# Design review: a nanobody against a Helicobacter transcriptional terminator

Target, a nucleic acid binding transcriptional terminator from Helicobacter, or possibly one domain of it: MKKEKSVIVRFYSAKSIRMCITCKNRFLQSKLIRFKAGETKLSPYNGIGRSFYICNECLIKPKTVNHIKKYIKHNEDIKEQLKEITQIWQVSKK

Starting binder, a nanobody (VHH): QVQLQESGGGLVQAGGSLRLSCAASGSSIRNGFMGWYRQAPGKQREFVAISYDGGARYAGSVKGRFTISRDNAKNTVYLQMNSLEPEDTAVYYCNVWDNGDKYWGQGTQVTVSA

Computed backbone of the complex, before any changes:
């Protein structure tokens, strides 16, 4: 009896909460931009493997590049890659 | 390596509709950034629409008229273009991001006449 309740609660979660790697605040996953971890280039998440999240406000913060470096194996041109993704995100509307 | 093939461009009168397709091969693109850009003569390539995990986003000039969608089983992204205007005349390019690399199609011409 002691273990069935936690399993039921877990399956009832309809929305995921994730943390922005920069500000450490928690958001609905739908409010965050999701990136692929473990690669040598900064890339949007492709559905495979580990990922990390950045909120809209932190995309433009200079310190975010330093936080990204913890998730990318070979630090190539992270600053320029982040700038490109941020520009798409900021000029677009849902 | 990812290869992209656009189709569906052509000549249409103002107020008309077209549906562009971009078929991808060489990689599965289920949840990545897939999108459309366009370039009119004498202008820089500009963002049109992007499909991503959790939704879609549009340039303000096309929002409400254009709809991006994807069919993961066919590895294909679509751009439904409604209420076309002469200002929509451009070469439309499909774009895919895969593992940090960006891939571009060859483009398809859309011409909207008055």
């Amino acid at each position: 009896m002691k273990k069935e309740k936690s399993v039921i609660v877990r399956f009832y979660s309809a929305k995921s909460i994730r943390m922005c790697i920069t500000c450490k605040n928690r958001f609905l996953q739908s409010k965050l931009i999701r990136f692929k971890a473990g690669e040598t280039k900064l890339s949007p998440y492709n559905g495979i493997g580990r990922s990390f999240y950045i909120c809209n406000e932190c995309l433009i913060k200079p310190k975010t590049v330093n936080h990204i470096k913890k998730y990318i194996k070979h630090n190539e041109d992270i600053k320029e890659q982040l700038k490109e993704i941020t520009q798409i995100w900021q000029v677009s509307k849902k | 390596q990812v290869q992209l093939q656009e189709s569906g461009g052509g000549l249409v009168q103002a107020g008309g509709s077209l549906r562009l397709s971009c078929a991808a091969s060489g990689s599965s693109i289920r949840n990545g950034f897939m999108g459309w850009y366009r370039q009119a003569p004498g202008k820089q390539r500009e963002f049109v629409a992007i499909s991503y995990d959790g939704g879609a986003r549009y340039a303000g000039s096309v929002k409400g008229r254009f709809t991006i969608s994807r069919d993961n089983a066919k590895n294909t992204v679509y751009l439904q273009m409604n209420s076309l205007e002469p200002e929509d005349t451009a070469v439309y390019y499909c774009n895919v991001w895969d593992n940090g690399d960006k891939y571009w199609g060859q483009g398809t011409q859309v011409t909207v006449s008055a």

## The site

The site took in a short target strand (Ile33 to Phe35), a loop (Lys41 to Gly47), a helix carrying Glu84, Ile85, Ile88 and Trp89, and the tail beyond it (Ser92 to Lys94). At the start, the binder's CDR1 and CDR3 met the loop, while CDR2 reached the strand and tail. All three CDRs and framework Phe47 touched the helix. Numbering runs sequentially along each chain and follows no antibody scheme.

All structures and changes in binding described here were predicted, and none was measured. Each step made one swap in the parent sequence, meaning the best design up to that point.

## CDR1 between the target's loop and helix

Step 1 was Phe33→Thr. Carrying it, the binder formed a predicted interaction that roughly matched that of the parent sequence, so the parent was retained. The phenyl ring had bridged the target's Pro44, Ile85 and Trp89. Threonine reached only Pro44, and the backbone hydrogen bond from binder Gly100 to target Ser43 disappeared. The contacts did not explain why these losses cost so little.

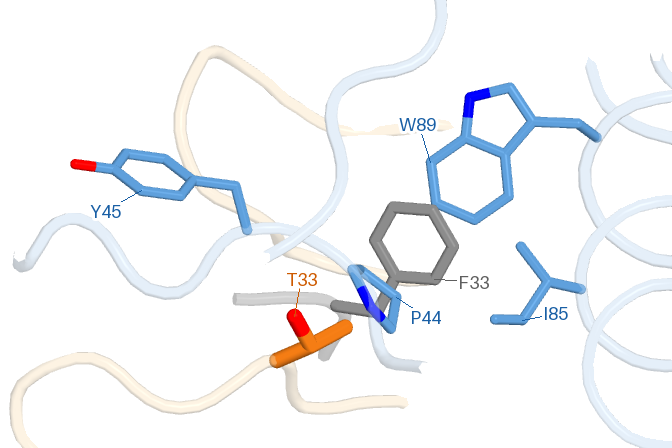
Phe33→Thr near target Pro44, Tyr45, Ile85 and Trp89, with the old side chain in gray, the new one in orange and target residues in blue. Dashes in these pictures mark polar contacts in a single prediction; the text counts only contacts that most of the models share.

In step 2, the Phe33→Glu variant performed far worse against the target in the prediction than the parent sequence, and was dropped. No reliable binding arrangement emerged. A carboxylate is costly to strip of water, and probably suited the nonpolar surface of Pro44, Ile85 and Trp89 poorly.

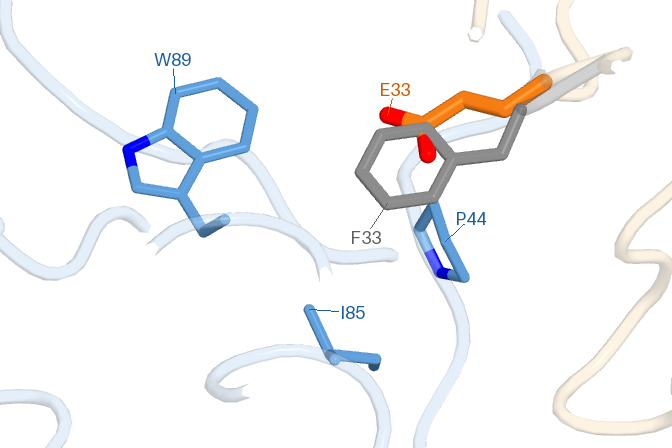
Phe33→Glu laid onto the parent's pose, near target Pro44, Ile85 and Trp89.

Step 3, Phe33→Asn, was expected to weaken binding and was also set aside. Asparagine traded the ring's nonpolar contacts for hydrogen bonds to the backbone of target Pro44 and Tyr45, and binder Trp97 gained contact with Ser43. However, binder Phe47 left Ser92, and binder Arg57 lost both its bond to the Ser92 backbone and its contact with Lys94. Gains at the loop may have come at the tail's expense.

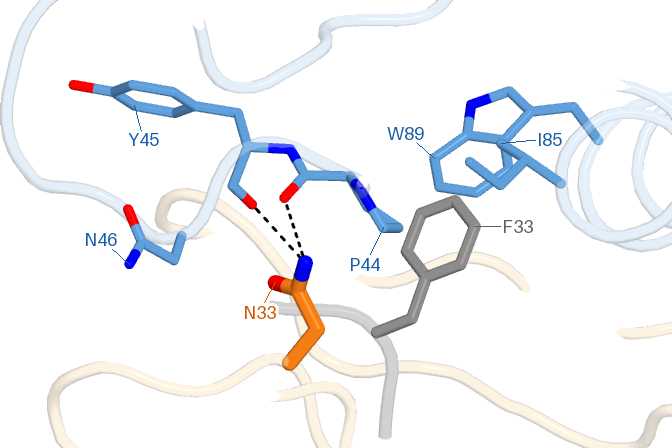
Phe33→Asn with target Pro44, Tyr45, Asn46, Ile85 and Trp89.

## CDR2 along the strand and tail

In step 4, Asp53→Leu weakened predicted binding and was not kept. The binder's aspartate had formed a salt bridge with Arg34 on the target strand, whereas leucine rested against target Tyr45. That nonpolar contact apparently could not replace a polar link to the strand.

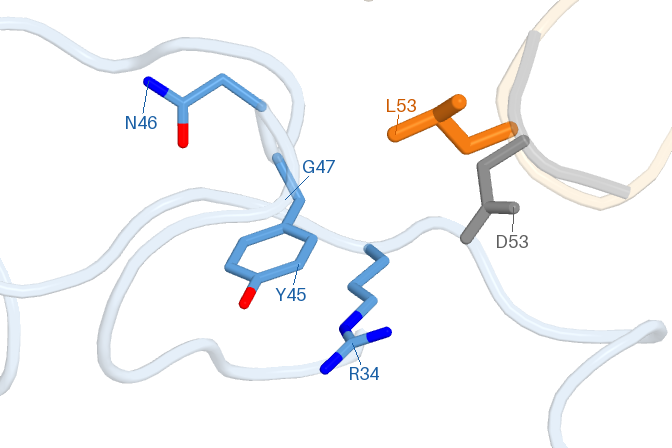
Asp53→Leu with target Arg34, Tyr45, Asn46 and Gly47.

The Tyr58→Glu variant of step 5, modelled in complex with the target, was seemingly a weaker binder and was discarded. Binder Tyr58 had made a backbone-to-backbone hydrogen bond with target Lys93. A negative charge might look suited to a tail rich in lysine, yet the variant could not be placed with confidence.

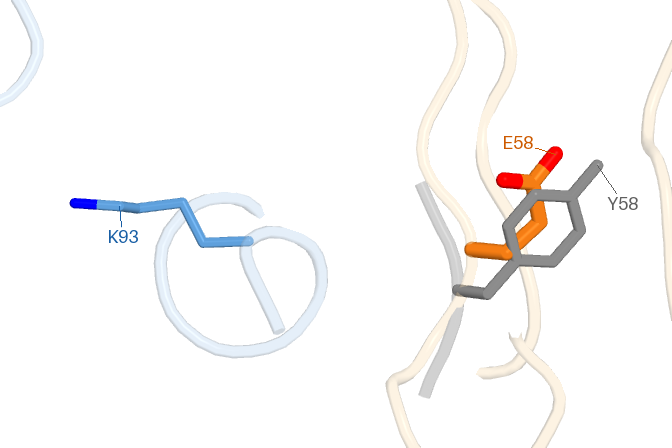
Tyr58→Glu beside target Lys93.

Step 6 tried Tyr58→Leu. With this swap, the modelled interaction was weaker than that of the parent sequence, which stayed in place. Leucine only grazed target Ser92, and the bond to Lys93 was gone. Neighboring binder Arg57 also lost its bond to the Ser92 backbone and its contacts with Lys93 and Lys94. Leucine and glutamate offer the same backbone groups as tyrosine, so the ring may have served to hold this stretch in position.

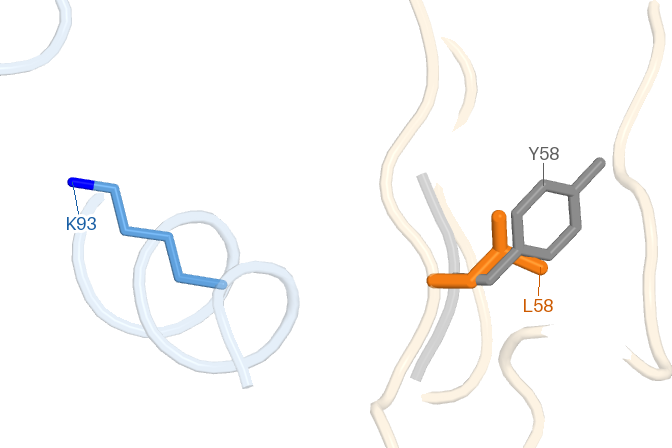
Tyr58→Leu beside target Lys93.

Against the target, the Arg57→Leu variant of step 7 was predicted to perform far worse than the parent sequence, and it went no further. The binder's arginine had lain along Trp89, Ser92, Lys93 and Lys94, hydrogen bonding to Ser92 and to the backbone of Trp89 and Ser92. Leucine yielded no dependable complex. The end of a helix exposes carbonyl oxygens, which likely favored arginine's long reach and hydrogen bond donors.

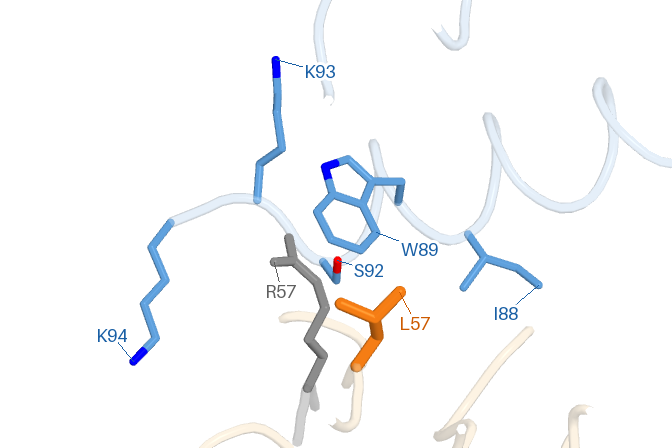
Arg57→Leu with target Ile88, Trp89, Ser92, Lys93 and Lys94.

## The target loop and Trp89

Step 8, Phe33→Ile, was expected to weaken binding, so phenylalanine remained. Isoleucine touched target Pro44 and Tyr45 but not Ile85 or Trp89, and the binder shifted. Its Asn31 met target Ile48 and its Trp97 met Ser43, while its Phe47 and Arg57 lost contacts with Ser92. As with asparagine, the hold on the tail seemed to suffer. Since threonine had been tolerated, hydrophobicity alone could not account for the results here.

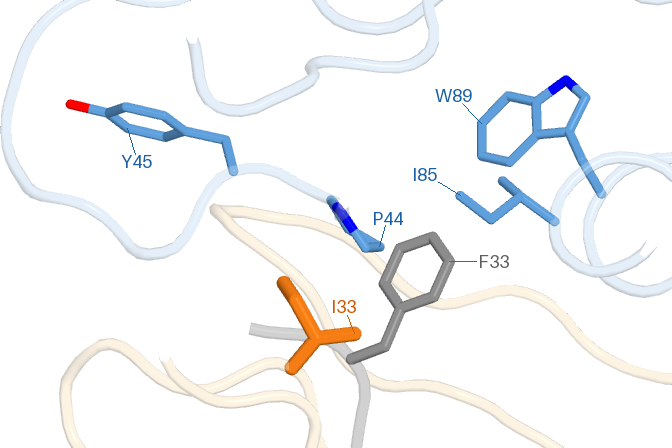
Phe33→Ile with target Pro44, Tyr45, Ile85 and Trp89.

In step 9, Gly100→Tyr sharply weakened computed binding and was rejected. This CDR3 glycine had hydrogen bonded through its backbone to target Ser43, and the variant had no trustworthy placement. A large ring may have crowded the target loop, or CDR3 may have needed a backbone shape that glycine adopts most easily.

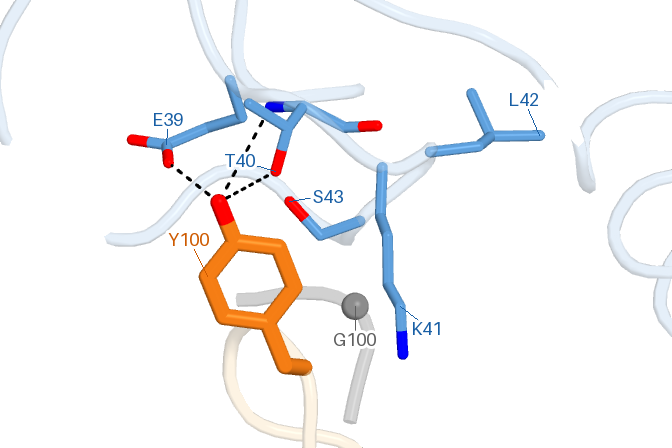
Gly100→Tyr beside the target stretch from Glu39 to Ser43.

Modelled with the target, the Tyr52→Val variant of step 10 appeared to be a weaker binder and was not carried forward. The CDR2 tyrosine had leaned on target Trp89, while valine made no lasting contact. Binder Ile50 also lost Ile88, and binder Arg57 lost Lys94 and its bond to the Ser92 backbone. The ring probably both covered Trp89 and steadied its neighbors.

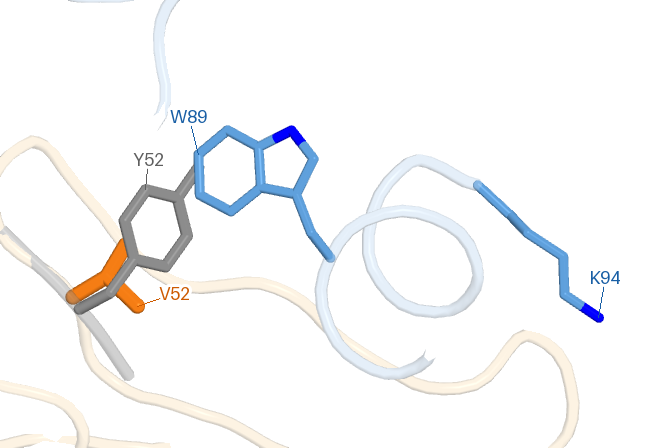
Tyr52→Val with target Trp89 and Lys94.

## CDR3 beside Lys41 and Ser43

Step 11 was Asp101→Ala. Carrying it, the binder formed a far stronger predicted interaction, and the variant became the parent sequence. The aspartate's salt bridge with target Lys41 vanished, and alanine made no consistent contact of its own.

The rest of the interface rearranged. Binder Phe33 exchanged target Trp89 for Ile33, binder Ile50 picked up Trp89, and framework Tyr37 hydrogen bonded to target Glu84. Binder Trp97 left Glu84, and binder Asp53 lost its salt bridge with Arg34. Exposed salt bridges often contribute little, and removing the aspartate may have let the binder settle into a better fit.

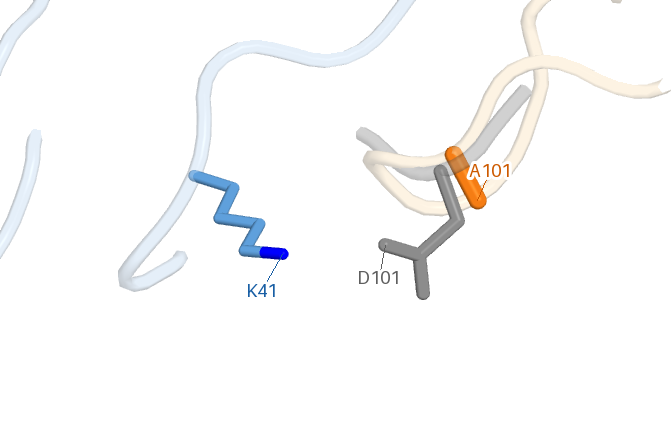
Asp101→Ala beside target Lys41.

In step 12, the Asn99→Asp variant performed far worse in the model than this new parent sequence, and was dropped. Binder Asn99, initially bonded to target Asn46, had by now formed a backbone hydrogen bond to Ser43. Aspartate has nearly the same shape, yet produced no credible complex. Together with step 11, this suggested that negative charge was unwelcome in this part of CDR3.

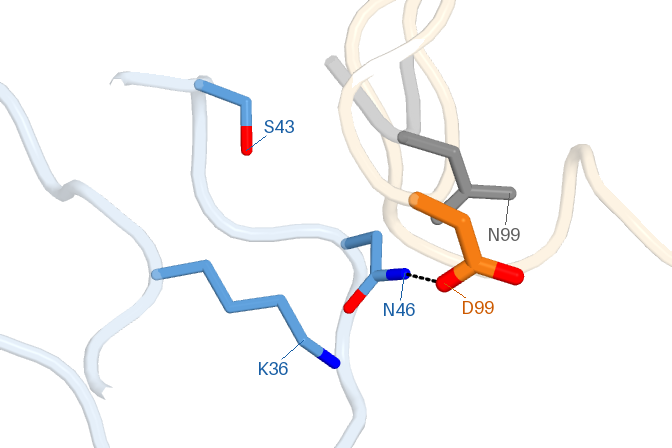
Asn99→Asp with target Lys36, Ser43 and Asn46.

## CDR2 at the end of the helix

Step 13, Tyr52→Thr, was expected to weaken binding greatly, and tyrosine stayed. Threonine only brushed target Trp89, which the ring had covered. Binder Asn31 lost its hold on target Asn46, and binder Phe33 lost target Ile33. Binder Phe47 gained Val91, Trp97 regained Glu84, and the Asp53 salt bridge to Arg34 returned, but these did not compensate. Like valine, threonine was probably too short to stand in for the ring.

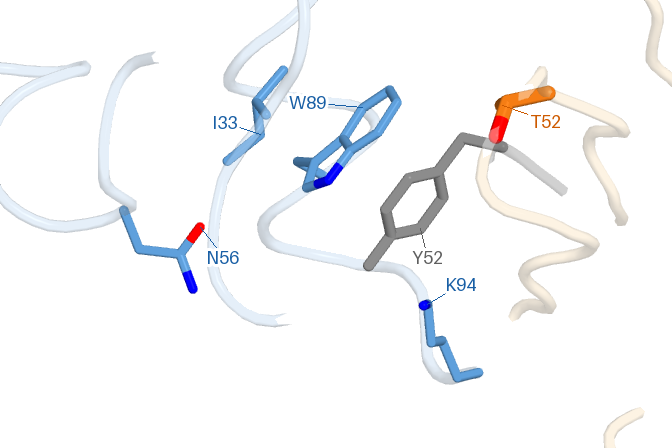
Tyr52→Thr with target Ile33, Asn56, Trp89 and Lys94.

In step 14, Arg57→Asn markedly weakened predicted binding and was discarded. Arginine had still been bonded to target Trp89 and Ser92 and in contact with Lys94, whereas the variant gave no convincing arrangement. Asparagine can donate hydrogen bonds, so polarity alone seemed insufficient. Both it and leucine lacked arginine's length and positive charge.

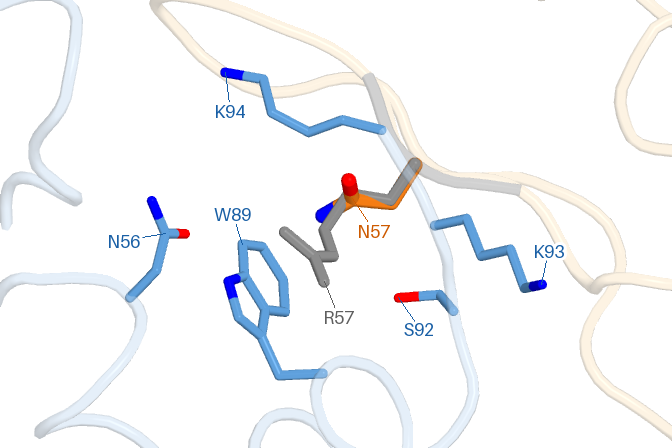
Arg57→Asn laid onto the parent's pose, with target Asn56, Trp89, Ser92, Lys93 and Lys94.

## The edges of the loop and strand

The Asp98→Val variant of step 15, modelled in the complex, was seemingly a stronger binder and became the parent sequence. The CDR3 aspartate had only skimmed target Ser43 and Pro44, and valine only skimmed Ser43. Framework Lys63 lost some contact with target Lys94. These changes did not explain the gain, though it fitted the idea that this part of CDR3 did better without negative charge.

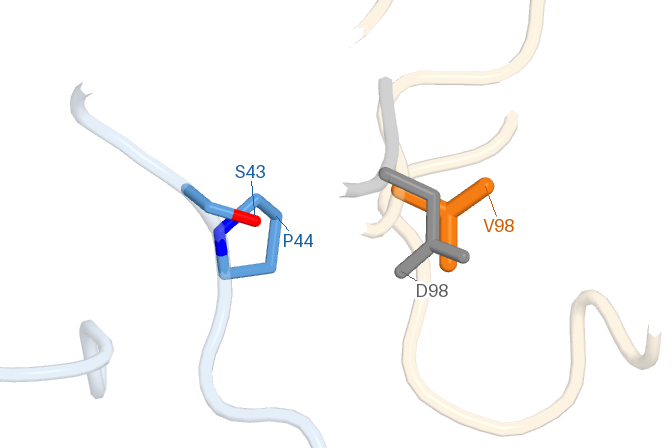
Asp98→Val with target Ser43 and Pro44.

Step 16 was Asp53→Asn. Carrying it, the binder formed a stronger computed interaction than the parent sequence, and the swap was kept. In that parent, the aspartate had no stable partner. Asparagine hydrogen bonded to the backbone of target Leu32 and Arg34 and nestled against Ile33 and Arg34, while binder Phe33 gained target Phe35. An amide both donates and accepts hydrogen bonds, which likely suited the exposed backbone. Leucine, tried in the starting design, could do neither with its side chain.

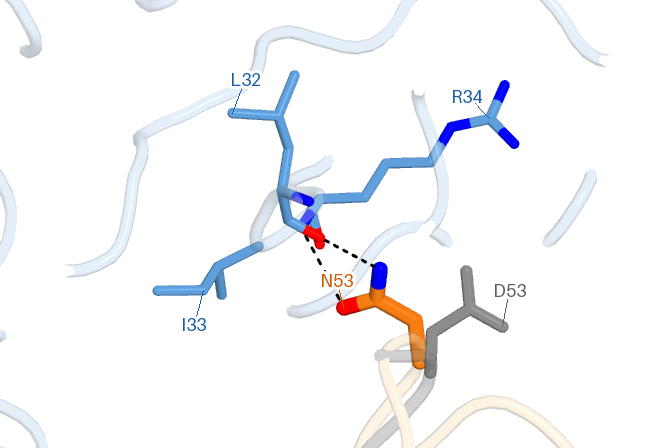
Asp53→Asn with target Leu32, Ile33 and Arg34.

## The resulting complex

The best design overall combined Asp101→Ala, Asp98→Val and Asp53→Asn. It was predicted to bind far better than the starting nanobody, with a confidently modelled interface.

Final sequence: QVQLQESGGGLVQAGGSLRLSCAASGSSIRNGFMGWYRQAPGKQREFVAISYNGGARYAGSVKGRFTISRDNAKNTVYLQMNSLEPEDTAVYYCNVWVNGAKYWGQGTQVTVSA

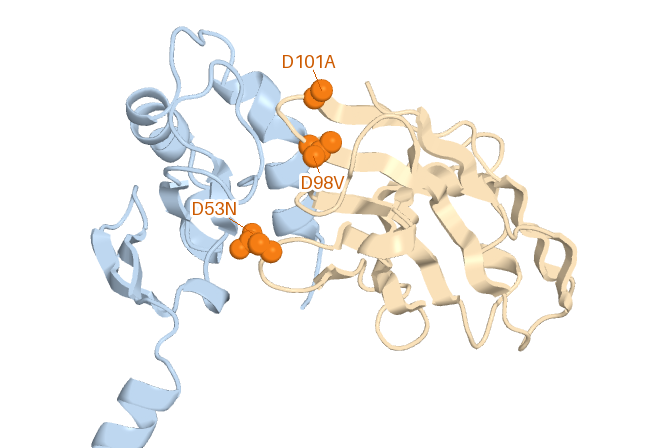
The whole final complex, with the target in pale blue, the binder in pale orange and the side chains that differ from the start as orange spheres.

## What this target wanted from a binder

The predictions favored nonpolar cover over the target's Ile33, Phe35, Pro44, Ile85, Ile88 and Trp89, supplied by binder Phe33, Phe47, Ile50, Tyr52 and Trp97. Position 52 preferred its aromatic ring to short branched side chains. Position 33 tolerated threonine in the starting design, but not isoleucine, asparagine or especially glutamate. Phe47, Ile50 and Trp97 were never varied, nor were Tyr37 and Lys102, the binder's polar links to target Glu84, so their roles rested on modelled contacts alone.

Around that core, the predictions favored hydrogen bonds to the target's backbone. That meant a long, positive arginine at binder position 57 for the helix end, tyrosine at 58 beside the tail, and a neutral amide at 53 for the strand.

In CDR3, they favored Asn99 and Gly100 against target Ser43, flanked by uncharged valine at 98 and alanine at 101. The features to avoid were bulk at 100 and aspartate at 98, 99 or 101. Although the site carried several positive charges, every swap that added an acidic residue lowered predicted binding, and all three retained swaps removed one.